# Antibody substitutions at the surface of a HicA toxin

The target is a bacterial HicA family toxin from a type II toxin-antitoxin system.

Target sequence: MTSADRTLAKMRQNPRDWRIDDLKAVADRLGIDWDHSGTSHCVFRHPGASHLSVPAHRPILPIYIRRFLALVDAVTKGAS

Starting antibody Fv, with heavy (HC) and light (LC) chains each numbered sequentially: VH: QVQLVQSGAEVKKPGASVKVSCKASGYNFLFQDIHWVRQAPGQGLEWMGRIIPFLGLAKYAPRLQDRVTMTRDTSTSTVYMELSSLRSEDTAVYYCARAKHLGPAYWGQGTTVTVSS VL: DVVMTQSPLSLPVTLGQPASISCKSSQSLLDDDGVAYLNWFQQRPGQSPRRLIYWGSKLDSGVPDRFSGSGSGTDFTLKISRVEAEDVGVYYCMQDYTITSTFGQGTRLEIK

The predicted pose of the binder on its target:
Amino acid sequence: MTSADRTLAKMRQNPRDWRIDDLKAVADRLGIDWDHSGTSHCVFRHPGASHLSVPAHRPILPIYIRRFLALVDAVTKGAS
Amino acid sequence: QVQLVQSGAEVKKPGASVKVSCKASGYNFLFQDIHWVRQAPGQGLEWMGRIIPFLGLAKYAPRLQDRVTMTRDTSTSTVYMELSSLRSEDTAVYYCARAKHLGPAYWGQGTTVTVSS
Amino acid sequence: DVVMTQSPLSLPVTLGQPASISCKSSQSLLDDDGVAYLNWFQQRPGQSPRRLIYWGSKLDSGVPDRFSGSGSGTDFTLKISRVEAEDVGVYYCMQDYTITSTFGQGTRLEIK
């Protein structure tokens, strides 16, 4: 089990207390492009999936963690 | 500096398979998708597919999906493209390219594959 | 598949004059934030392709600012403000909006 797999499992169990850098680390592992050129939002993109804009300041609200997990599911869909 | 170095030219007979390698350096191999693109002589670019190196998960162009397989070896930072049941129409230069902002930004030097009887 | 249609297919240009290449997609390439998933590439004779433009209008690293991209969700334009001898080659548009990316057929730019 990779560190990204562990992080995703923890996010699914509890969507609280995550930082934008945690999302960036997972995105890097999955080839999900991120753009944090502004200071307030980080935008995540991958072909065929809806993009996601996340407010980067703490606390990251659980709704955005759930939406990030939905993006990850869309990217990995069809692997099995 | 990002580099993609591809394996050397190949000559194959119809019905055979070819496996082209693409060794990446100058960045974290697992962090960016790799595209494969081919170009038949005198023709335009044809997108073949994309692989997510961390997962080993690939998506293929529909025209090729039953004959193409893309894999990687994380220990050597290398991706592979294998094309089976070769036809003369598969004669082309095959490129790998690392994604940046989703699209293919850093290109390998190309690998010429010639399919002839 | 998203069909990408370029025009013209052949573009003879006088040195120092502007050039304009059109690319039309069979569906919108815009996301909800207005980012277009459209790339432009240059391929000089005997060379690997080089990306010029990403997201419809953003210059890639090291690309001269005489190149520019513009467009809406389906209609995109690559412009060269003053064509130089080194600009000879074939230009391709490409979408990466859908899971399966597609290229246009190419536009050959030649010096008259």

Every effect described here rests on a prediction model's assessment of the interface, so structures and outcomes alike are computed, not measured.

## Around target D33, L30 and P47

The first candidate carries HC H101K in CDR-H3, where the histidine hydrogen-bonds to target D33 through both backbone and side chain. Predicted binding is essentially unchanged. Lysine forms a salt bridge with the same aspartate, apparently an even trade of polar contacts. The starting design remains the parent, the best design so far on which each candidate is built.

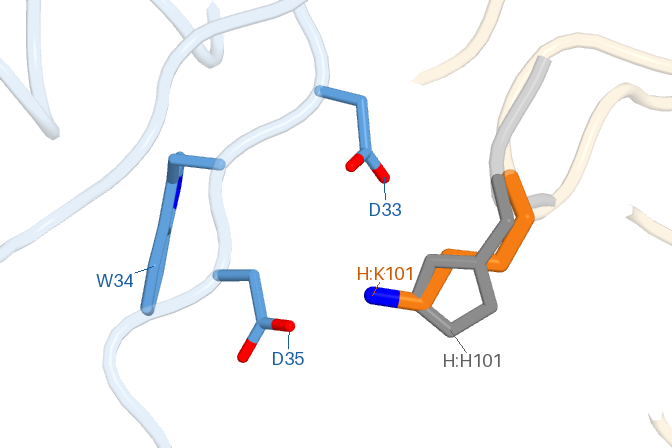
HC H101K beside target D33, W34 and D35, with the old side chain gray, the new one orange and target residues blue. Only one of the repeated predictions is pictured each time, with dashes for its possible hydrogen bonds; the text follows the consensus of the predictions, so the two can differ.

The next candidate combines HC I52M with LC T98H. The CDR-H2 isoleucine rests against target L30, while the CDR-L3 threonine only grazes target P47 and G48. Predicted affinity falls sharply, and both substitutions are dropped. The antibody cannot be placed reliably on the target, so there are no new contacts to interpret, and either change could be responsible.

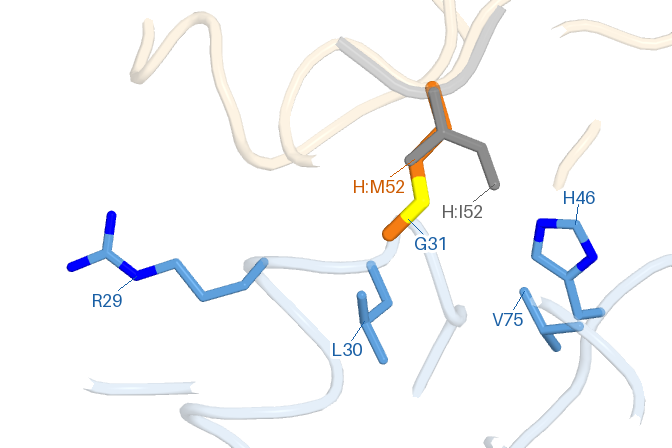
HC I52M, overlaid on the parent's pose, with target R29, L30, G31, H46 and V75.

LC D96V replaces a CDR-L3 aspartate that makes only marginal contact with target P47. This candidate far outperforms the parent in silico and takes its place. Valine is just as peripheral to P47, but LC W55 now lies against target R45. Direct contacts at position 96 do not explain the gain. Removing a carboxylate that is costly to shield from water may help the neighboring loops settle.

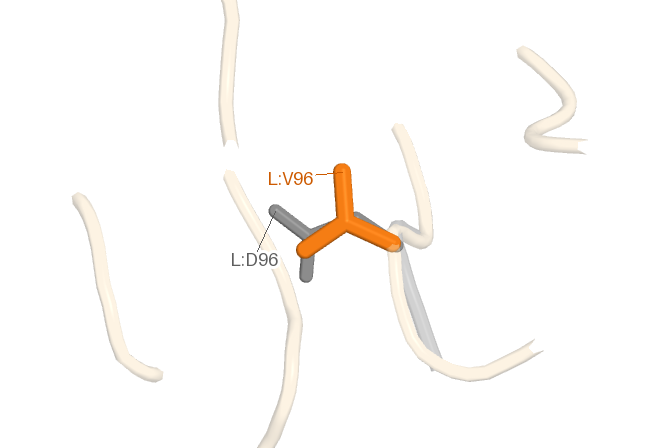
LC D96V, with no target residue close enough to be drawn.

## The heavy chain at target R29 and H46

HC F31D puts an acid in CDR-H1, where phenylalanine leans on the target's helical residues D28 and R29. Predicted binding is greatly improved, and the substitution is carried forward. The aspartate forms a salt bridge with target R29, which plausibly outweighs repulsion from target D28, still close by. HC L30 also meets that arginine, HC Q32 gains a backbone hydrogen bond with target D28, and LC W55 reaches target D33. In exchange, LC D31 stops packing against target H51, and LC Y37 loses its hydrogen bond to target R45.

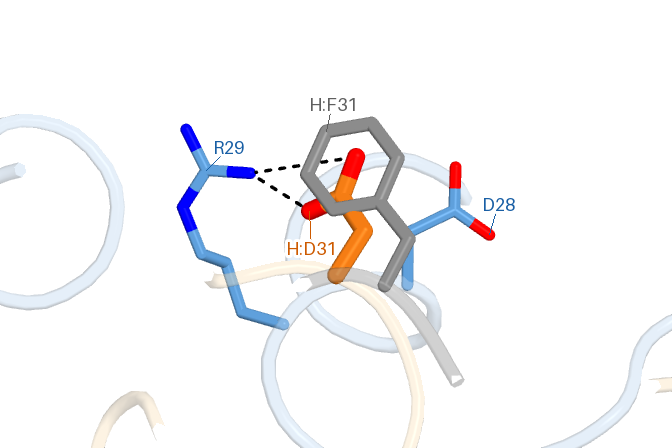
HC F31D next to target D28 and R29.

In CDR-H2, HC R50W exchanges an arginine that lightly brushes target H46 and P47. The candidate underperforms in silico and is set aside. Tryptophan does pack against H46, so closer contact alone is not enough. Its rigid ring may fit poorly, or the arginine's charge may contribute in ways the contacts do not show.

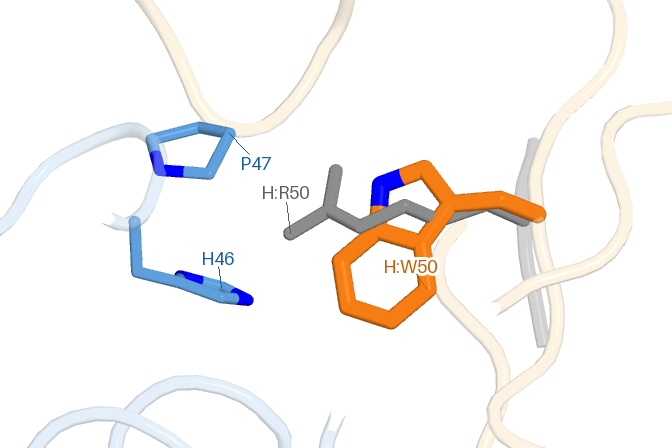
HC R50W with target H46 and P47.

## Around target G48, R45 and D28

LC T98F places an aromatic ring where threonine skims target P47 and G48. Predicted affinity holds steady, and the parent stays. Phenylalanine engages this loop no more closely, which may be why it matters little. Elsewhere, hydrogen bonds return between HC D33 and target H46 and between LC Y37 and target R45, while HC K59 loses its bond to the backbone of target K77.

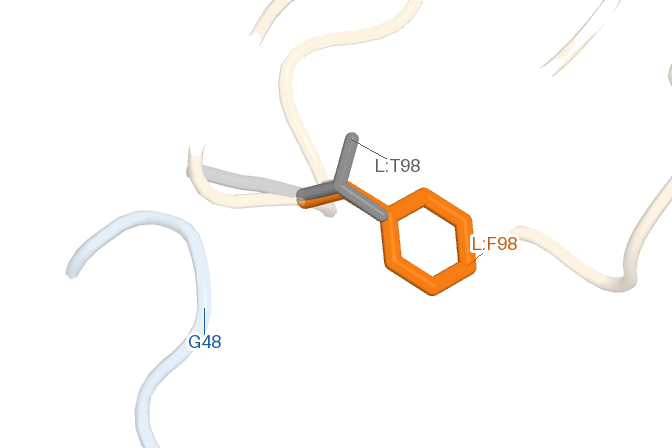
LC T98F near target G48.

LC V35W enlarges a CDR-L1 residue that sits against target R45. There is no appreciable change in predicted binding, so valine is retained. Tryptophan keeps the arginine contact and extends to target D35. The position seems to have room for bulk, although a largely nonpolar ring may gain little beside a carboxylate.

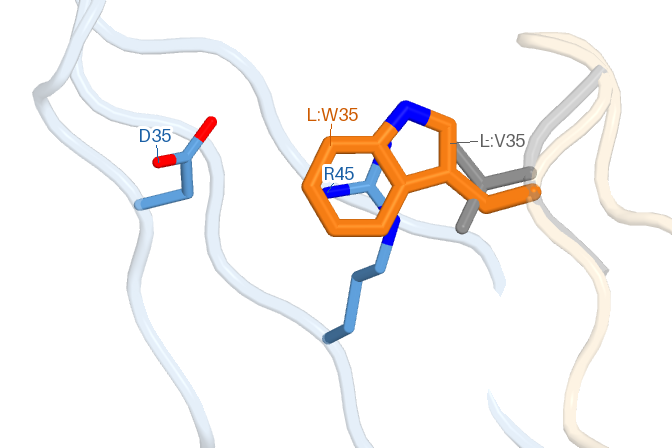
LC V35W alongside target D35 and R45.

Another candidate pairs HC Q32N with LC Y37E. In the parent, the glutamine shares a backbone hydrogen bond with target D28, and the tyrosine lies along target R45. Predicted binding is strongly reduced, and neither substitution is kept. Asparagine preserves the backbone bond, and glutamate forms a salt bridge with R45. LC D31 regains its packing against target H51, LC W55 shifts from target D33 to D35, and HC K59 releases target K77. Another acid in an already acidic CDR-L1 may be a poor exchange for an aromatic ring, but the two substitutions cannot be judged separately.

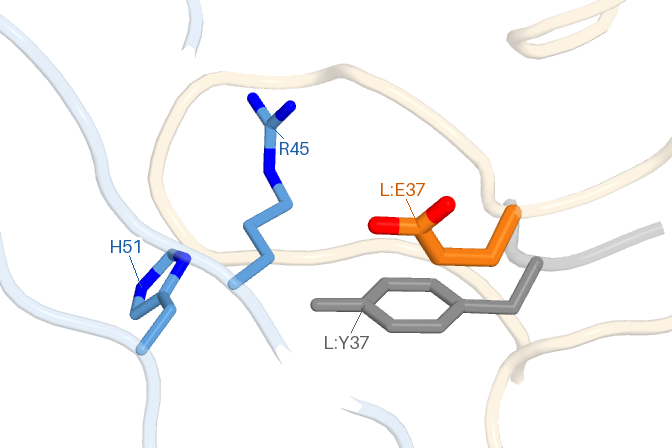
LC Y37E with target R45 and H51.

## Around target L30, H46 and H51

HC L55Y alters a CDR-H2 leucine nestled against target L30 and T76. The candidate performs on a par with the parent in silico and is not adopted. Tyrosine maintains both contacts and adds a hydrogen bond to target D5. The shared nonpolar packing is probably what counts, since an exposed hydrogen bond often just replaces one with water.

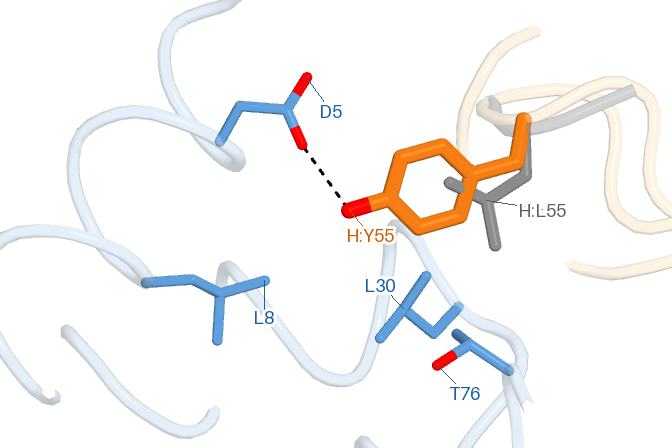
HC L55Y among target D5, L8, L30 and T76.

HC D33E and LC D32N come together. The HC aspartate is only just in reach of target L30, G31 and H46, while the LC aspartate rests on target H51. Predicted affinity rises, and this candidate becomes the parent. HC E33 hydrogen-bonds to target H46, and LC N32 to target S50. Target H51 loses a hydrogen bond from LC D33, but LC D31 now packs against it and bonds to its backbone. Glutamate's longer reach and less crowding of negative charge in CDR-L1 could both help, though neither substitution can be credited alone.

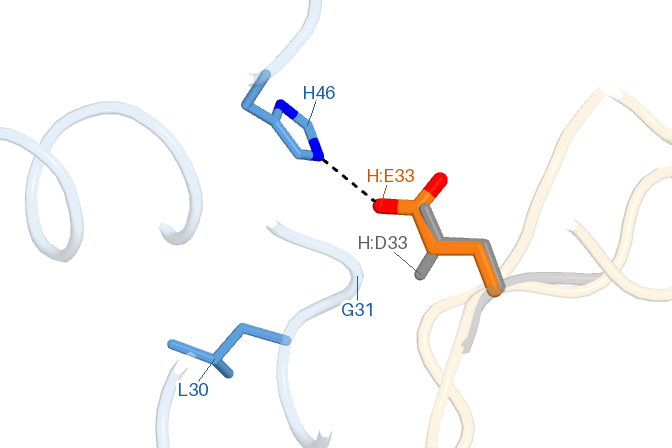
HC D33E facing target L30, G31 and H46.

## The P47 loop and the target's C-terminal end

LC I99S shrinks a CDR-L3 side chain at the fringe of target P47 and G48. Predicted binding is unchanged, and so is the parent. Serine stays at the fringe, while HC E33 picks up contact with target G31 and LC Y37 hydrogen-bonds to target R45. The isoleucine's bulk appears to contribute little.

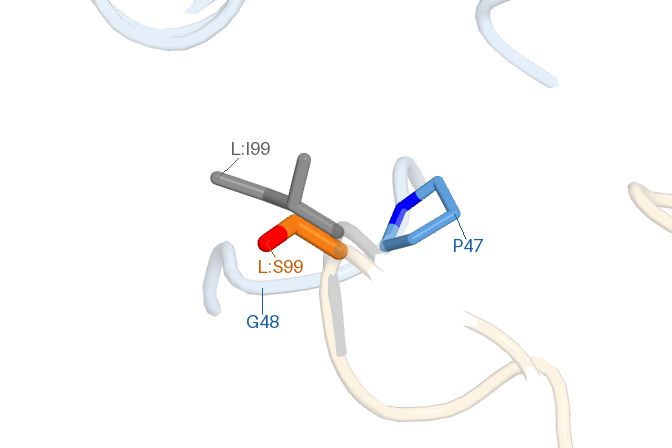
LC I99S near target P47 and G48.

HC L57I moves the branch point of a CDR-H2 side chain that covers target T76 and A79. Predicted affinity stays level, and leucine is kept. Isoleucine touches the same two residues, and HC E33 again meets target G31. This patch seems to accept either aliphatic shape.

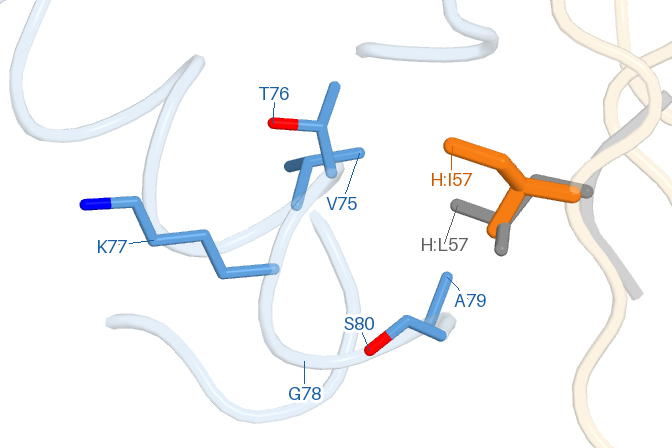
HC L57I beside the target stretch from V75 to S80.

LC I99L returns to the isoleucine that hardly reaches target P47 and G48. In silico, the candidate matches the parent without replacing it. Leucine makes fuller contact with P47, yet serine, isoleucine and leucine all fare alike, suggesting that the interface depends little on this side chain.

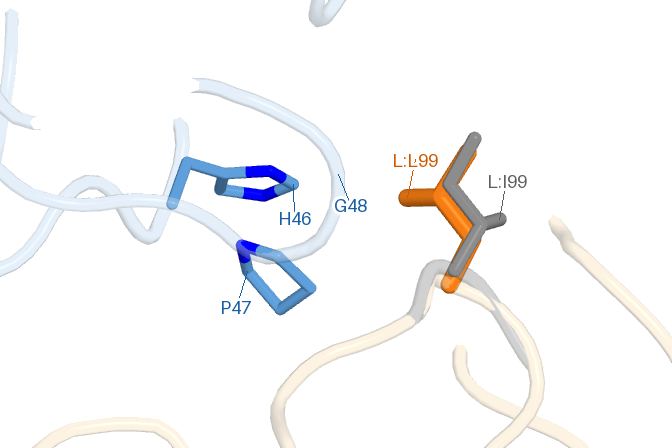
LC I99L with target H46, P47 and G48.

LC Y97W swaps the ring of a CDR-L3 residue whose backbone hydrogen-bonds to that of target G48. The effect on predicted binding is negligible, and tyrosine stays. Tryptophan preserves the bond, presumably because a main-chain contact can tolerate different side chains as long as the loop holds its shape.

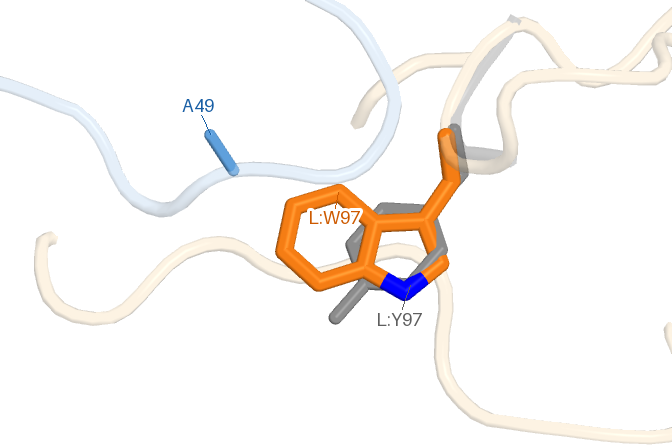
LC Y97W near target A49.

HC I52V is combined with HC L102Y. The isoleucine contacts target L30, and the CDR-H3 leucine is tucked among target D33, R45, H46 and P47. Predicted affinity falls steeply, and the parent is retained. No dependable bound arrangement emerges, so contacts cannot explain the loss. Valine may leave a gap, or tyrosine may overfill its site. Both candidates that alter HC I52 fare badly, but each carries a second substitution.

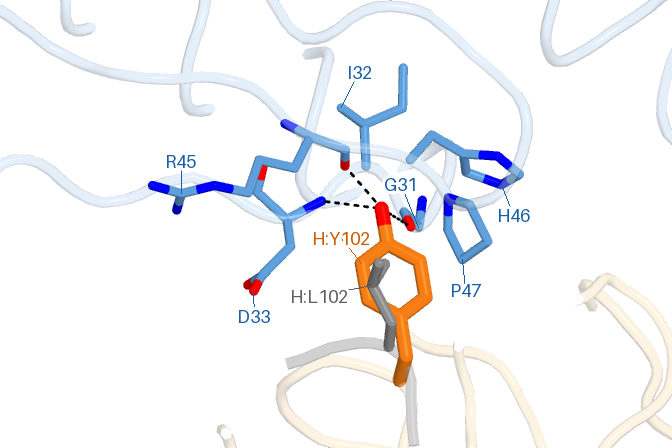
HC L102Y with target G31, I32, D33, R45, H46 and P47.

## The interface as a whole

The best design overall carries HC F31D, HC D33E, LC D32N and LC D96V. It far outperforms the starting design in silico, and its interface is predicted with confidence.

Its sequence: VH: QVQLVQSGAEVKKPGASVKVSCKASGYNFLDQEIHWVRQAPGQGLEWMGRIIPFLGLAKYAPRLQDRVTMTRDTSTSTVYMELSSLRSEDTAVYYCARAKHLGPAYWGQGTTVTVSS VL: DVVMTQSPLSLPVTLGQPASISCKSSQSLLDNDGVAYLNWFQQRPGQSPRRLIYWGSKLDSGVPDRFSGSGSGTDFTLKISRVEAEDVGVYYCMQVYTITSTFGQGTRLEIK

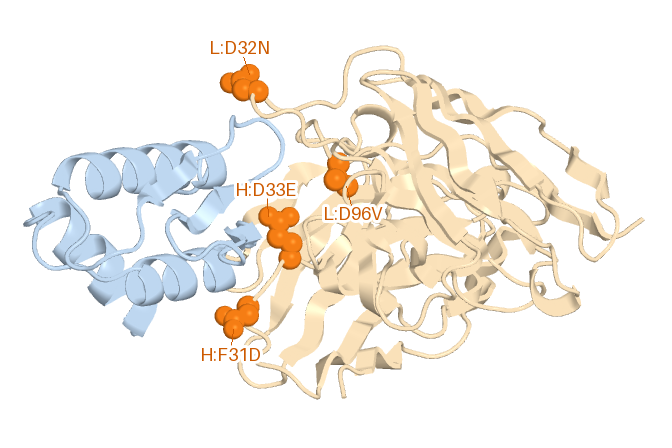
The whole complex, with the target pale blue, the antibody pale orange and side chains that differ from the start as orange spheres.

Against this target, the predictions favor an acid at HC 31 to pair with target R29, and valine over aspartate at LC 96, just off the contact surface. They also favor glutamate at HC 33 together with asparagine at LC 32, which hydrogen-bond to target H46 and S50, respectively.

The modelled interface has two main packing regions. Hydrophobic HC I52, F54, L55 and L57 cover the target surface around L30 and T76. HC L102 and LC V35, Y37 and W55 surround target R45 with aliphatic and aromatic groups, while LC D31 and D33 balance its charge. A polar partner for target D33 at HC 101, either histidine or lysine, completes the arrangement, along with hydrogen bonds to the target backbone from HC Q32, HC K59 and LC Y97.

The predictions give little reason to add bulk at HC 55 or LC 35, 97 and 98, or to reshape HC 57 or LC 99. They disfavor tryptophan at HC 50 and, on the evidence of paired substitutions only, suggest caution in changing HC Q32, I52 and L102 or LC Y37, or in placing histidine at LC 98.